# Redesigning a minibinder for a RimI-like acetylase

The target is a ribosomal protein S18 acetylase RimI-like enzyme from Actinomycetota.

Target sequence: MRIAEESDRAAVERLVHDAYTPWIEVIGMPPLPLESDYAALIADGRVHVTDGLEGLIVLVPEEGVLLVDNVAVRPDLHGRGIGRALLAHAEREARRLGLPALRLYTNAKMTANIALYESLGYRETGRQGIEGRSAVLMRKQLSP

Starting binder: SKLMNMLENALEDIDEFEDDVYRGKVKFDLATSRKILRMKVLLKFFLEKGKISEEQYKELLRKLARIVKELRRQVKDPEDRAAIDRVIDNIRRQ

Co-folded model of the target and the binder:
Amino acid sequence: MRIAEESDRAAVERLVHDAYTPWIEVIGMPPLPLESDYAALIADGRVHVTDGLEGLIVLVPEEGVLLVDNVAVRPDLHGRGIGRALLAHAEREARRLGLPALRLYTNAKMTANIALYESLGYRETGRQGIEGRSAVLMRKQLSP
Amino acid sequence: SKLMNMLENALEDIDEFEDDVYRGKVKFDLATSRKILRMKVLLKFFLEKGKISEEQYKELLRKLARIVKELRRQVKDPEDRAAIDRVIDNIRRQ
């Protein structure tokens, strides 16, 4: 795992495009990760990538919690535990930053993602509309 | 069809956004940035689905870029102007 740099921007954007574009028809609009400013996220040090750019995770520190903003894995590499490894990295980052919890939101139609997060100890905390999308909010409290 | 309805709505949204920008009604913020990027993403999606031609796609991206450049002209804050420049650069990438 490493922090993405400006030179990674095109590859980051392509990975996000490939991971999320298939969901446009399912959801009826683009998932929020397709609408993010990756140049700014990279400049702020928020984008973490695997060494081979097989996957990425966007992490945003907040007061008392680490936001998992986006997890993307190359579609041709699904089923290899990359998503689980990215989420394990997010927990290590939360502990390094002294943050006691992680949170995320995901589209309600991404049921496999919800199941993955539940298997890792995330629990649903609510649901809300976000710019025309149905979001499931989830949180994981870290043990001391 | 659902895809054609989505395309019609996206084109109307671009036209309404154009009108709003040229009338000076648009504030640049995170929601506006997301809206512009959503428009670009949808245009690319319709191209990939064969609902618009590559020529139509390029014409629509040029239109979107012109609208965003006009918004940039209206915005004074240097950090907002830099953020708009990143959006314009995104529109110009595939």

All structures and binding outcomes described here are computed predictions, not laboratory measurements.

## Step 1: E18K/T32I/F45W/K58R

The binder's Phe45, in helix 2, rests against target Ile24 and Glu25, while the other three positions make no lasting contact. The variant is expected to be a much weaker binder, so the starting design remains the running best. No reliable binding arrangement emerges. Tryptophan may be too bulky here, though the other swaps could also disturb the binder.

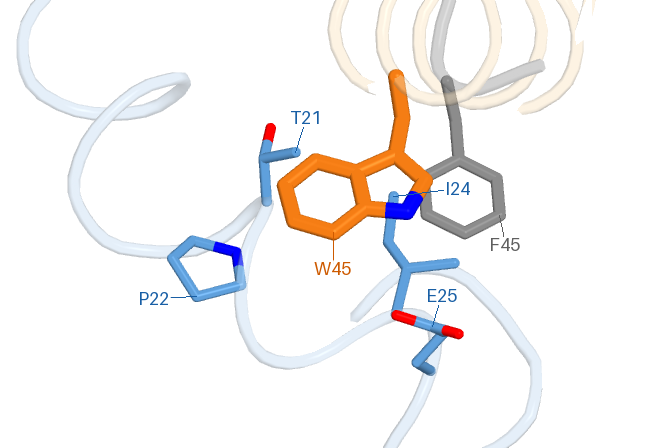
F45W overlaid on the earlier design's pose, with the old side chain gray, the new one orange, and target Thr21, Pro22, Ile24 and Glu25 blue. In every panel, a dashed line is a polar contact in that particular model; the description keeps to bonds found in a majority of the models.

## Step 2: M6L/N90E/R93N

Binder Met6 lies against target Gly28. In helix 4, Asn90 grazes target Arg9 and Glu13, and Arg93 sits near the like-charged Arg9. A weaker binder is expected, and the swaps are dropped.

Leu6 still meets Gly28. Glu90 forms a salt bridge with Arg9 but approaches the negative Glu13, which may cancel the benefit. Asn93 makes no steady contact, and binder Arg86 loses its packing against target Asp37 and Ala39.

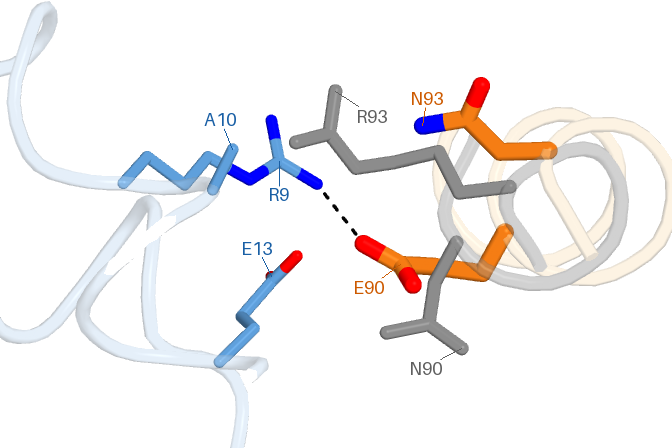
N90E/R93N beside target Arg9, Ala10 and Glu13.

## Step 3: L3R/A31V/F45Y

Binder Leu3 touches target Glu25, Ala31 has no steady partner, and Phe45 covers target Ile24 and Glu25. Predicted binding is about the same, so the running best stands.

Arg3 makes a salt bridge to Glu25, while Tyr45 hydrogen-bonds to it and stays against Ile24. Val31 brushes target Glu131, and binder Arg38 gains contact with target Met29. The new polar bonds may only repay the cost of displacing water.

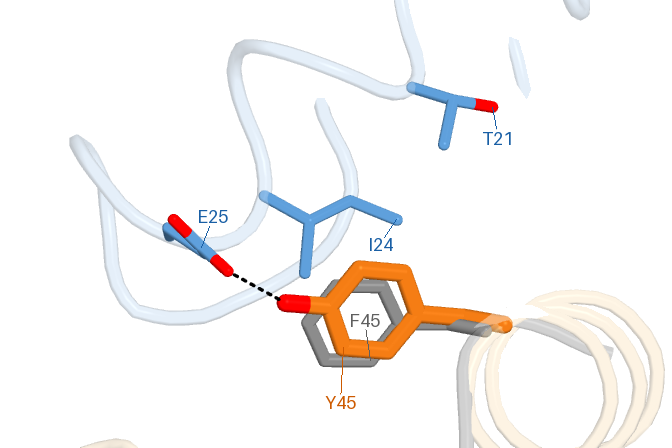
F45Y with target Thr21, Ile24 and Glu25.

## Step 4: L3R/M6Y/F45W

Binder Leu3, Met6 and Phe45 together cover target Ile24, Glu25 and Gly28. This version is expected to be a weaker binder and is set aside. Trp45 keeps the old ring's partners, but Arg3 finds no steady contact and Tyr6 only skims Glu25 and Gly28. Looser packing near the binder's N-terminus is a plausible cause.

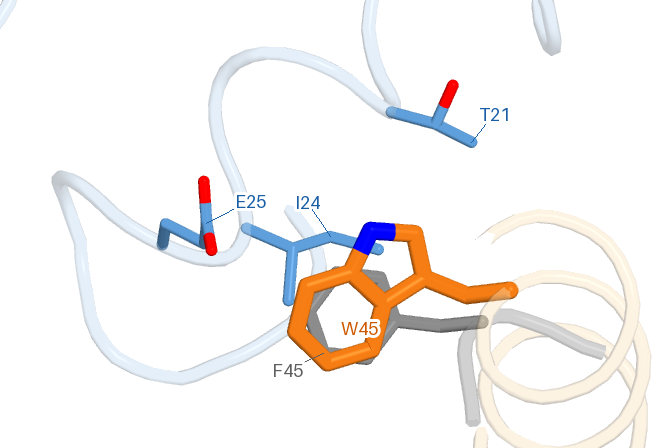
F45W next to target Thr21, Ile24 and Glu25.

## Step 5: M6T/L37I/M39F/A83S

On the binder, Met6 meets target Gly28 and Leu37 meets target Glu35; Met39 and Ala83 have no regular partner. The prediction is a weaker binder, so nothing carries forward. Ile37 holds on to Glu35, and Phe39 and Ser83 add no contacts. Thr6 loses Gly28, suggesting that threonine is too short to stand in for methionine.

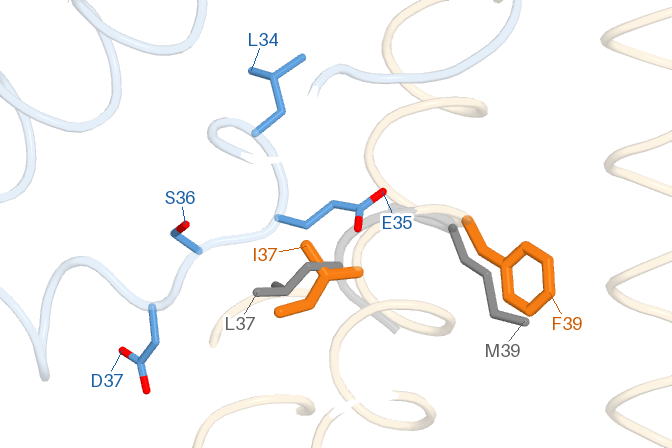
L37I/M39F with target Leu34, Glu35, Ser36 and Asp37.

## Step 6: R38K/L42A/F45Y

These swaps all fall in helix 2. Binder Arg38 lies across target Pro30 and Glu35 near the positive Arg133, Leu42 also touches Pro30, and Phe45 meets target Ile24 and Glu25. The result is expected to be a far weaker binder and is discarded.

It cannot be placed on the target with confidence. Tyr45 is tolerated in step 3, so suspicion falls on the smaller side chains around Pro30.

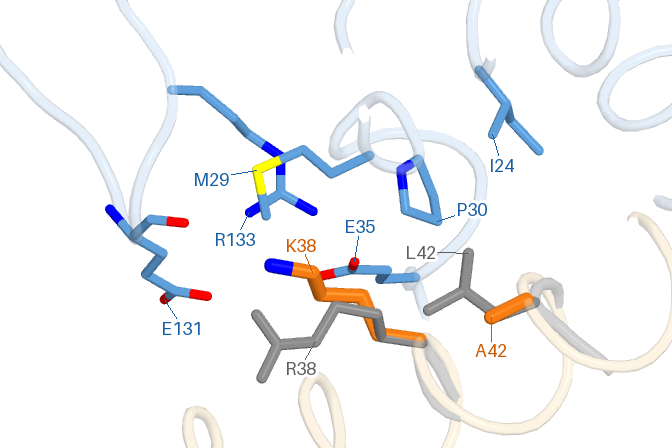
R38K/L42A overlaid on the earlier pose, near target Met29, Pro30, Glu35 and Arg133.

## Step 7: R34H/V41A/E48T

Binder Arg34 touches target Glu35 and forms a salt bridge with Glu131. Val41 sits against target Pro30 and Leu34, and Glu48 hydrogen-bonds to target His17. A much weaker binder is expected, leaving the running best unchanged.

His34 keeps Glu35 but trades the salt bridge for a hydrogen bond. Ala41 meets the same partners with less surface, and Thr48 loses His17. These losses probably outweigh a new contact between binder Phe45 and target Thr21.

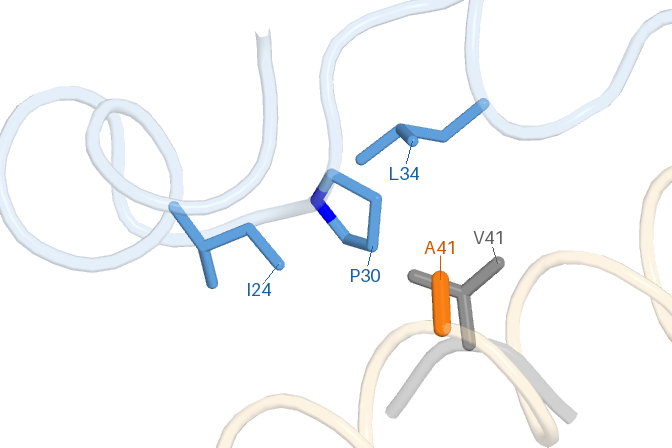
V41A with target Ile24, Pro30 and Leu34.

## Step 8: R38M/K44Y/R86V/Q94I

Binder Arg38 spans target Pro30 and Glu35, and Lys44 grazes target His17. Arg86 contacts target Ala39 and pairs with Asp37, while Gln94 has no steady partner. Expected to be a far weaker binder, this variant is dropped. Its position on the target is uncertain. Removing two arginines that face acidic residues may spoil the charge match.

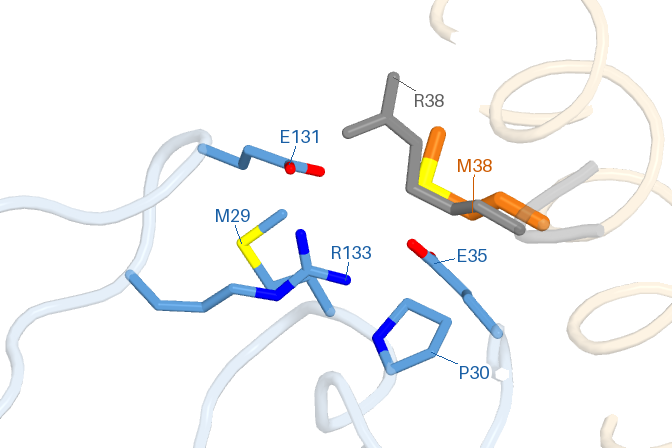
R38M with target Met29, Pro30, Glu35, Glu131 and Arg133.

## Step 9: M6K/L37Q/R86Y

Binder Met6 and Leu37 lean on target Gly28 and Glu35, respectively, and Arg86 forms its salt bridge with target Asp37. The swaps are expected to give a much weaker binder and are not kept. No dependable complex is predicted. Two nonpolar contacts turn polar and tyrosine cannot supply a positive charge, any of which could matter.

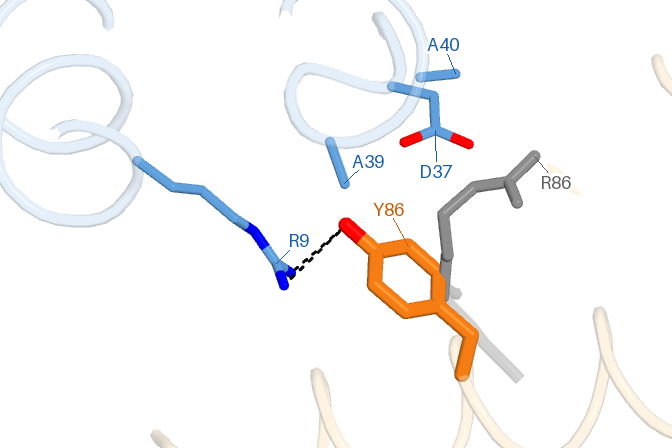
R86Y with target Arg9, Asp37, Ala39 and Ala40.

## Step 10: L3R/R38P/L42K

Binder Leu3 touches target Glu25, while Arg38 and Leu42 share target Pro30. This design is expected to be a far weaker binder, so the start remains the running best. The modelling finds no convincing fit. Proline probably disrupts helix 2 because it cannot donate a backbone hydrogen bond, and lysine brings charge to a nonpolar contact.

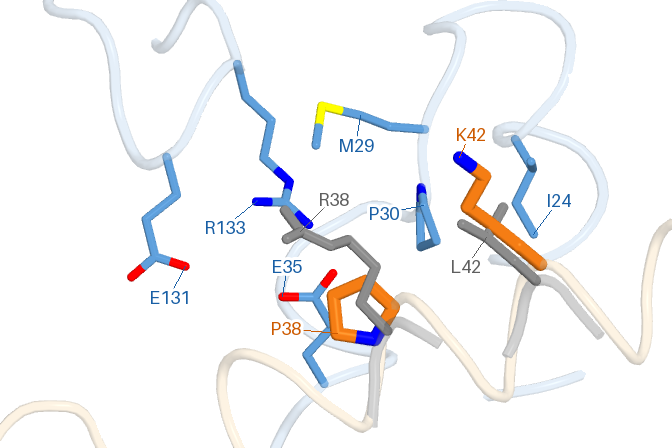
R38P/L42K overlaid on the earlier pose, near target Ile24, Pro30 and Glu35.

## Step 11: L3R/A31V/L37I

Binder Leu3 and Leu37 contact target Glu25 and Glu35, respectively, and Ala31 has no steady partner. The variant is expected to be a stronger binder and becomes the running best, with all three swaps.

Val31 now rests against target Glu131, and Ile37 keeps Glu35. Arg3 has no lasting contact, and binder Arg86 loses packing against target Asp37 and Ala39. Valine may usefully extend the contact face of helix 2. However, L3R and A31V bring no net gain alongside F45Y in step 3, so the combination seems to matter.

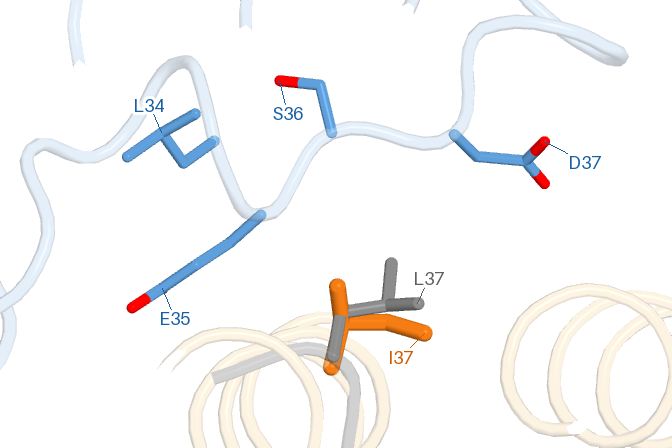
L37I beside target Leu34, Glu35, Ser36 and Asp37.

## Step 12: V31N/V41W/L42M

In the running best, Val31 meets target Glu131, Val41 meets target Pro30 and Leu34, and Leu42 shares Pro30. A much weaker binder is expected, and the swaps are dropped.

Asn31 only brushes Glu131, while Met42 adds target Ile24. Trp41 adds target His17 and Thr21, plus a hydrogen bond to the Leu34 backbone. These extra contacts do not explain the decline, though such a large ring may strain a fit suited to valine.

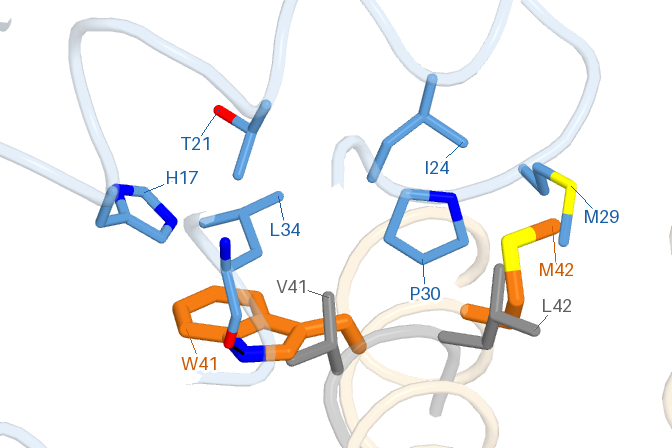
V41W/L42M among target His17, Thr21, Ile24, Pro30 and Leu34.

## Step 13: R38P/F45I/E48K

Binder Arg38 now covers target Met29, Pro30 and Glu35, and Phe45 covers target Thr21, Ile24 and Glu25. Glu48 bonds to target His17. The variant is expected to be a far weaker binder and goes no further. Its placement is unresolved. A helix-breaking proline, a lost aromatic ring and a reversed charge are all plausible causes.

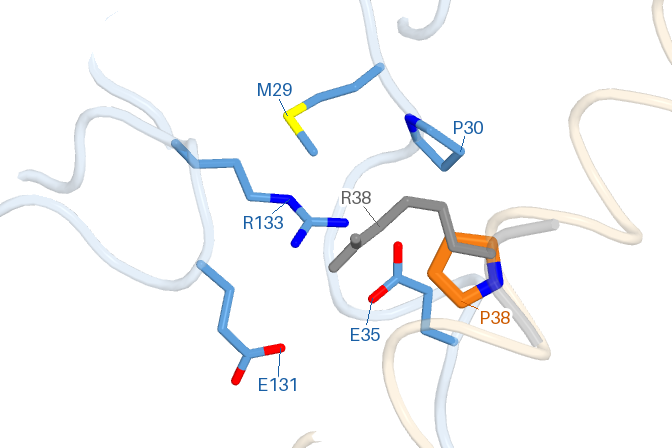
R38P overlaid on the earlier pose, with target Met29, Pro30 and Glu35.

## Step 14: R38V/L42M/D89Q

Binder Arg38 and Leu42 flank target Pro30, and Asp89 forms a salt bridge with target Arg9. The running best stays, as this is expected to be a much weaker binder. No trustworthy arrangement appears. Every variant replacing Arg38 has shared that fate, which suggests that arginine's reach and charged tip matter, although it is never swapped alone.

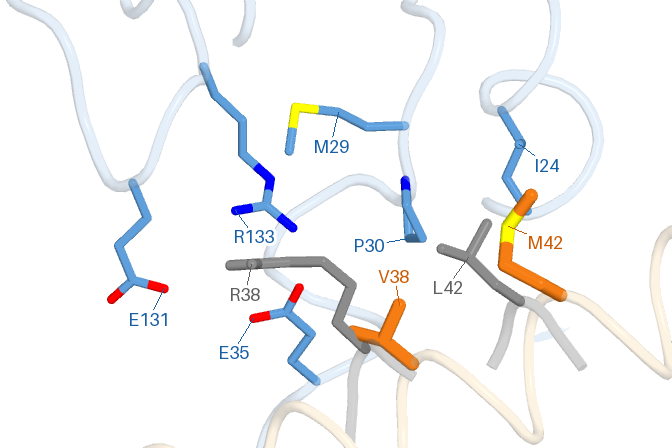
R38V/L42M with target Ile24, Met29, Pro30 and Glu35.

## Step 15: M6D/R34L/L42F

Binder Met6 touches target Ile24 and Gly28, Arg34 lies along target Glu35 and pairs with Glu131, and Leu42 meets target Pro30. The prediction is a far weaker binder, and none of the swaps is kept. There is no clear docking position to inspect. Leucine cannot preserve the salt bridge, and aspartate's charge or phenylalanine's bulk may upset the packing.

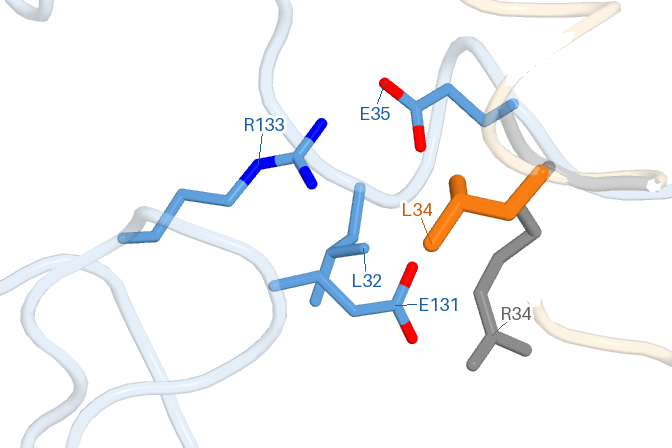
R34L overlaid on the earlier pose, with target Leu32, Glu35, Glu131 and Arg133.

## Step 16: I37L/Y57F/R92E

Binder Ile37, against target Glu35, returns to leucine; Tyr57 and Arg92 have no steady target contact. An about equally strong binder is expected, so the running best is retained.

Leu37 still meets Glu35. Binder Arg86 regains packing against target Asp37, while Val31 loses target Glu131. These shifts may offset each other, and neither isoleucine nor the Val31 contact looks indispensable.

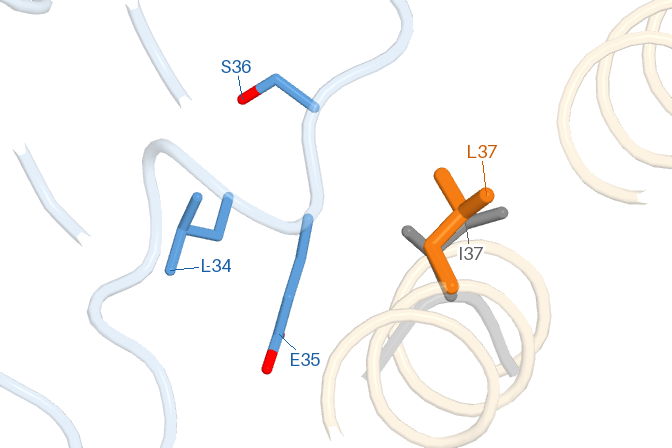
I37L next to target Leu34, Glu35 and Ser36.

## Step 17: A10V/S33Q/Q56K/D89K

Of these binder residues, only Asp89 has a steady partner, through its salt bridge to target Arg9. The new design is expected to be a stronger binder, and all four swaps join the running best.

Gln33 hydrogen-bonds to target Asp37, probably because glutamine reaches farther than serine. Binder Arg86 also settles against Asp37, and Arg3 pairs with target Glu25. Lys89 gives up the Arg9 bridge, but the added positive charge may suit this largely acidic site.

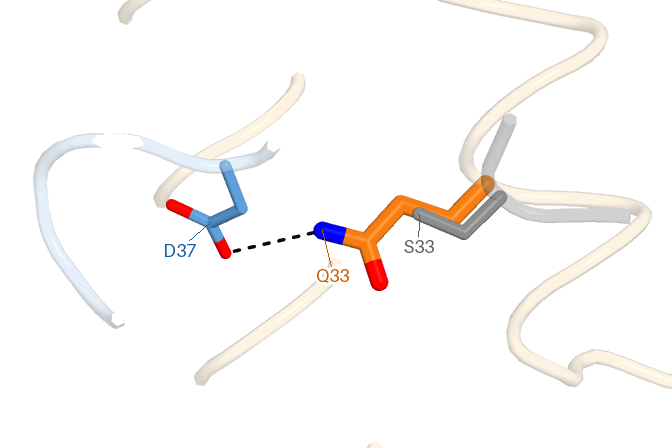
S33Q with target Asp37.

## Step 18: T32M/K58R/I67V

Binder Thr32 is in helix 2, and Lys58 and Ile67 are in helix 3. None touches the target consistently. This variant is expected to be a stronger binder and takes over as the running best. The new side chains make no steady target contacts either, so contacts do not explain the gain. Methionine favors helices more than threonine does and might stabilize helix 2.

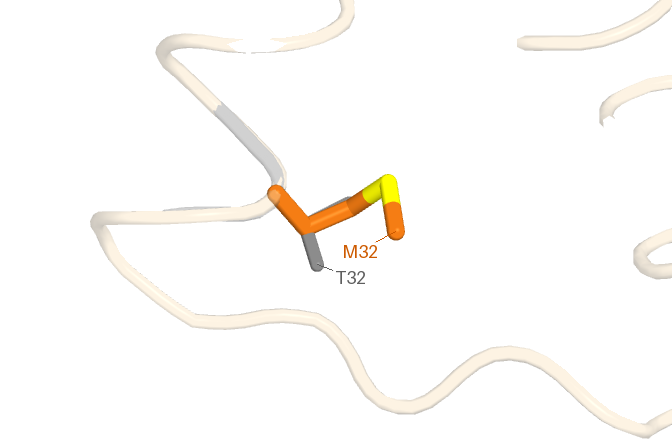
T32M, with no target residue close enough to be drawn.

## The overall best design

The best design comes from step 18 and is expected to be a much stronger binder than the start. It carries L3R/A10V/A31V/T32M/S33Q/L37I/Q56K/K58R/I67V/D89K.

Final binder: SKRMNMLENVLEDIDEFEDDVYRGKVKFDLVMQRKIIRMKVLLKFFLEKGKISEEKYRELLRKLARVVKELRRQVKDPEDRAAIDRVIKNIRRQ

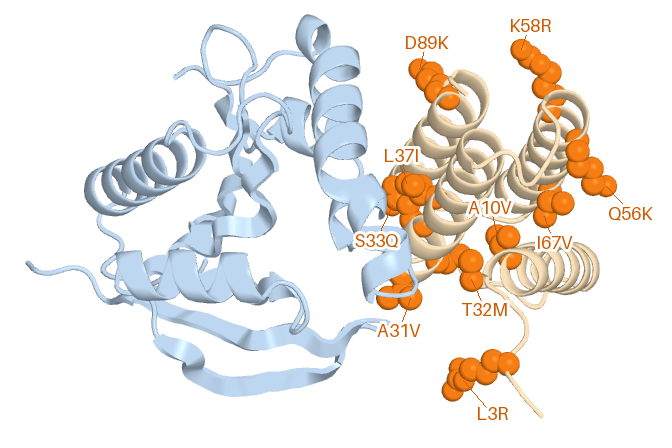
The final complex, with the target pale blue, the binder pale orange and side chains that differ from the start as orange spheres.

## What this target wants from a binder

The predictions favor an intact helix 2 carrying most of the interface, although grouped swaps make each position's role an inference. At one end, they favor arginines at binder positions 34 and 38, which pair with target Glu131 and Glu35 in the final design. Nearby, Val31 touches Glu131, Gln33 bonds to target Asp37, and position 37 accepts isoleucine or leucine.

Farther along, they favor the moderate nonpolar bulk of Val41 and Leu42 over target Pro30, and phenylalanine at 45 over target Ile24, with tyrosine tolerated in one combination. Binder Glu48 and Lys49 supply polar partners for target His17 and Glu25. Outside this helix, Met6 covers target Ile24 and Gly28, and Arg86 pairs with target Asp37.

The predictions disfavor variants that put proline in helix 2, replace Met6, Leu42, Glu48 or the arginines at 34, 38 and 86, shrink or enlarge Val41, or place tryptophan at 45. Extra contacts alone do not ensure stronger predicted binding, while swaps away from the interface can improve it.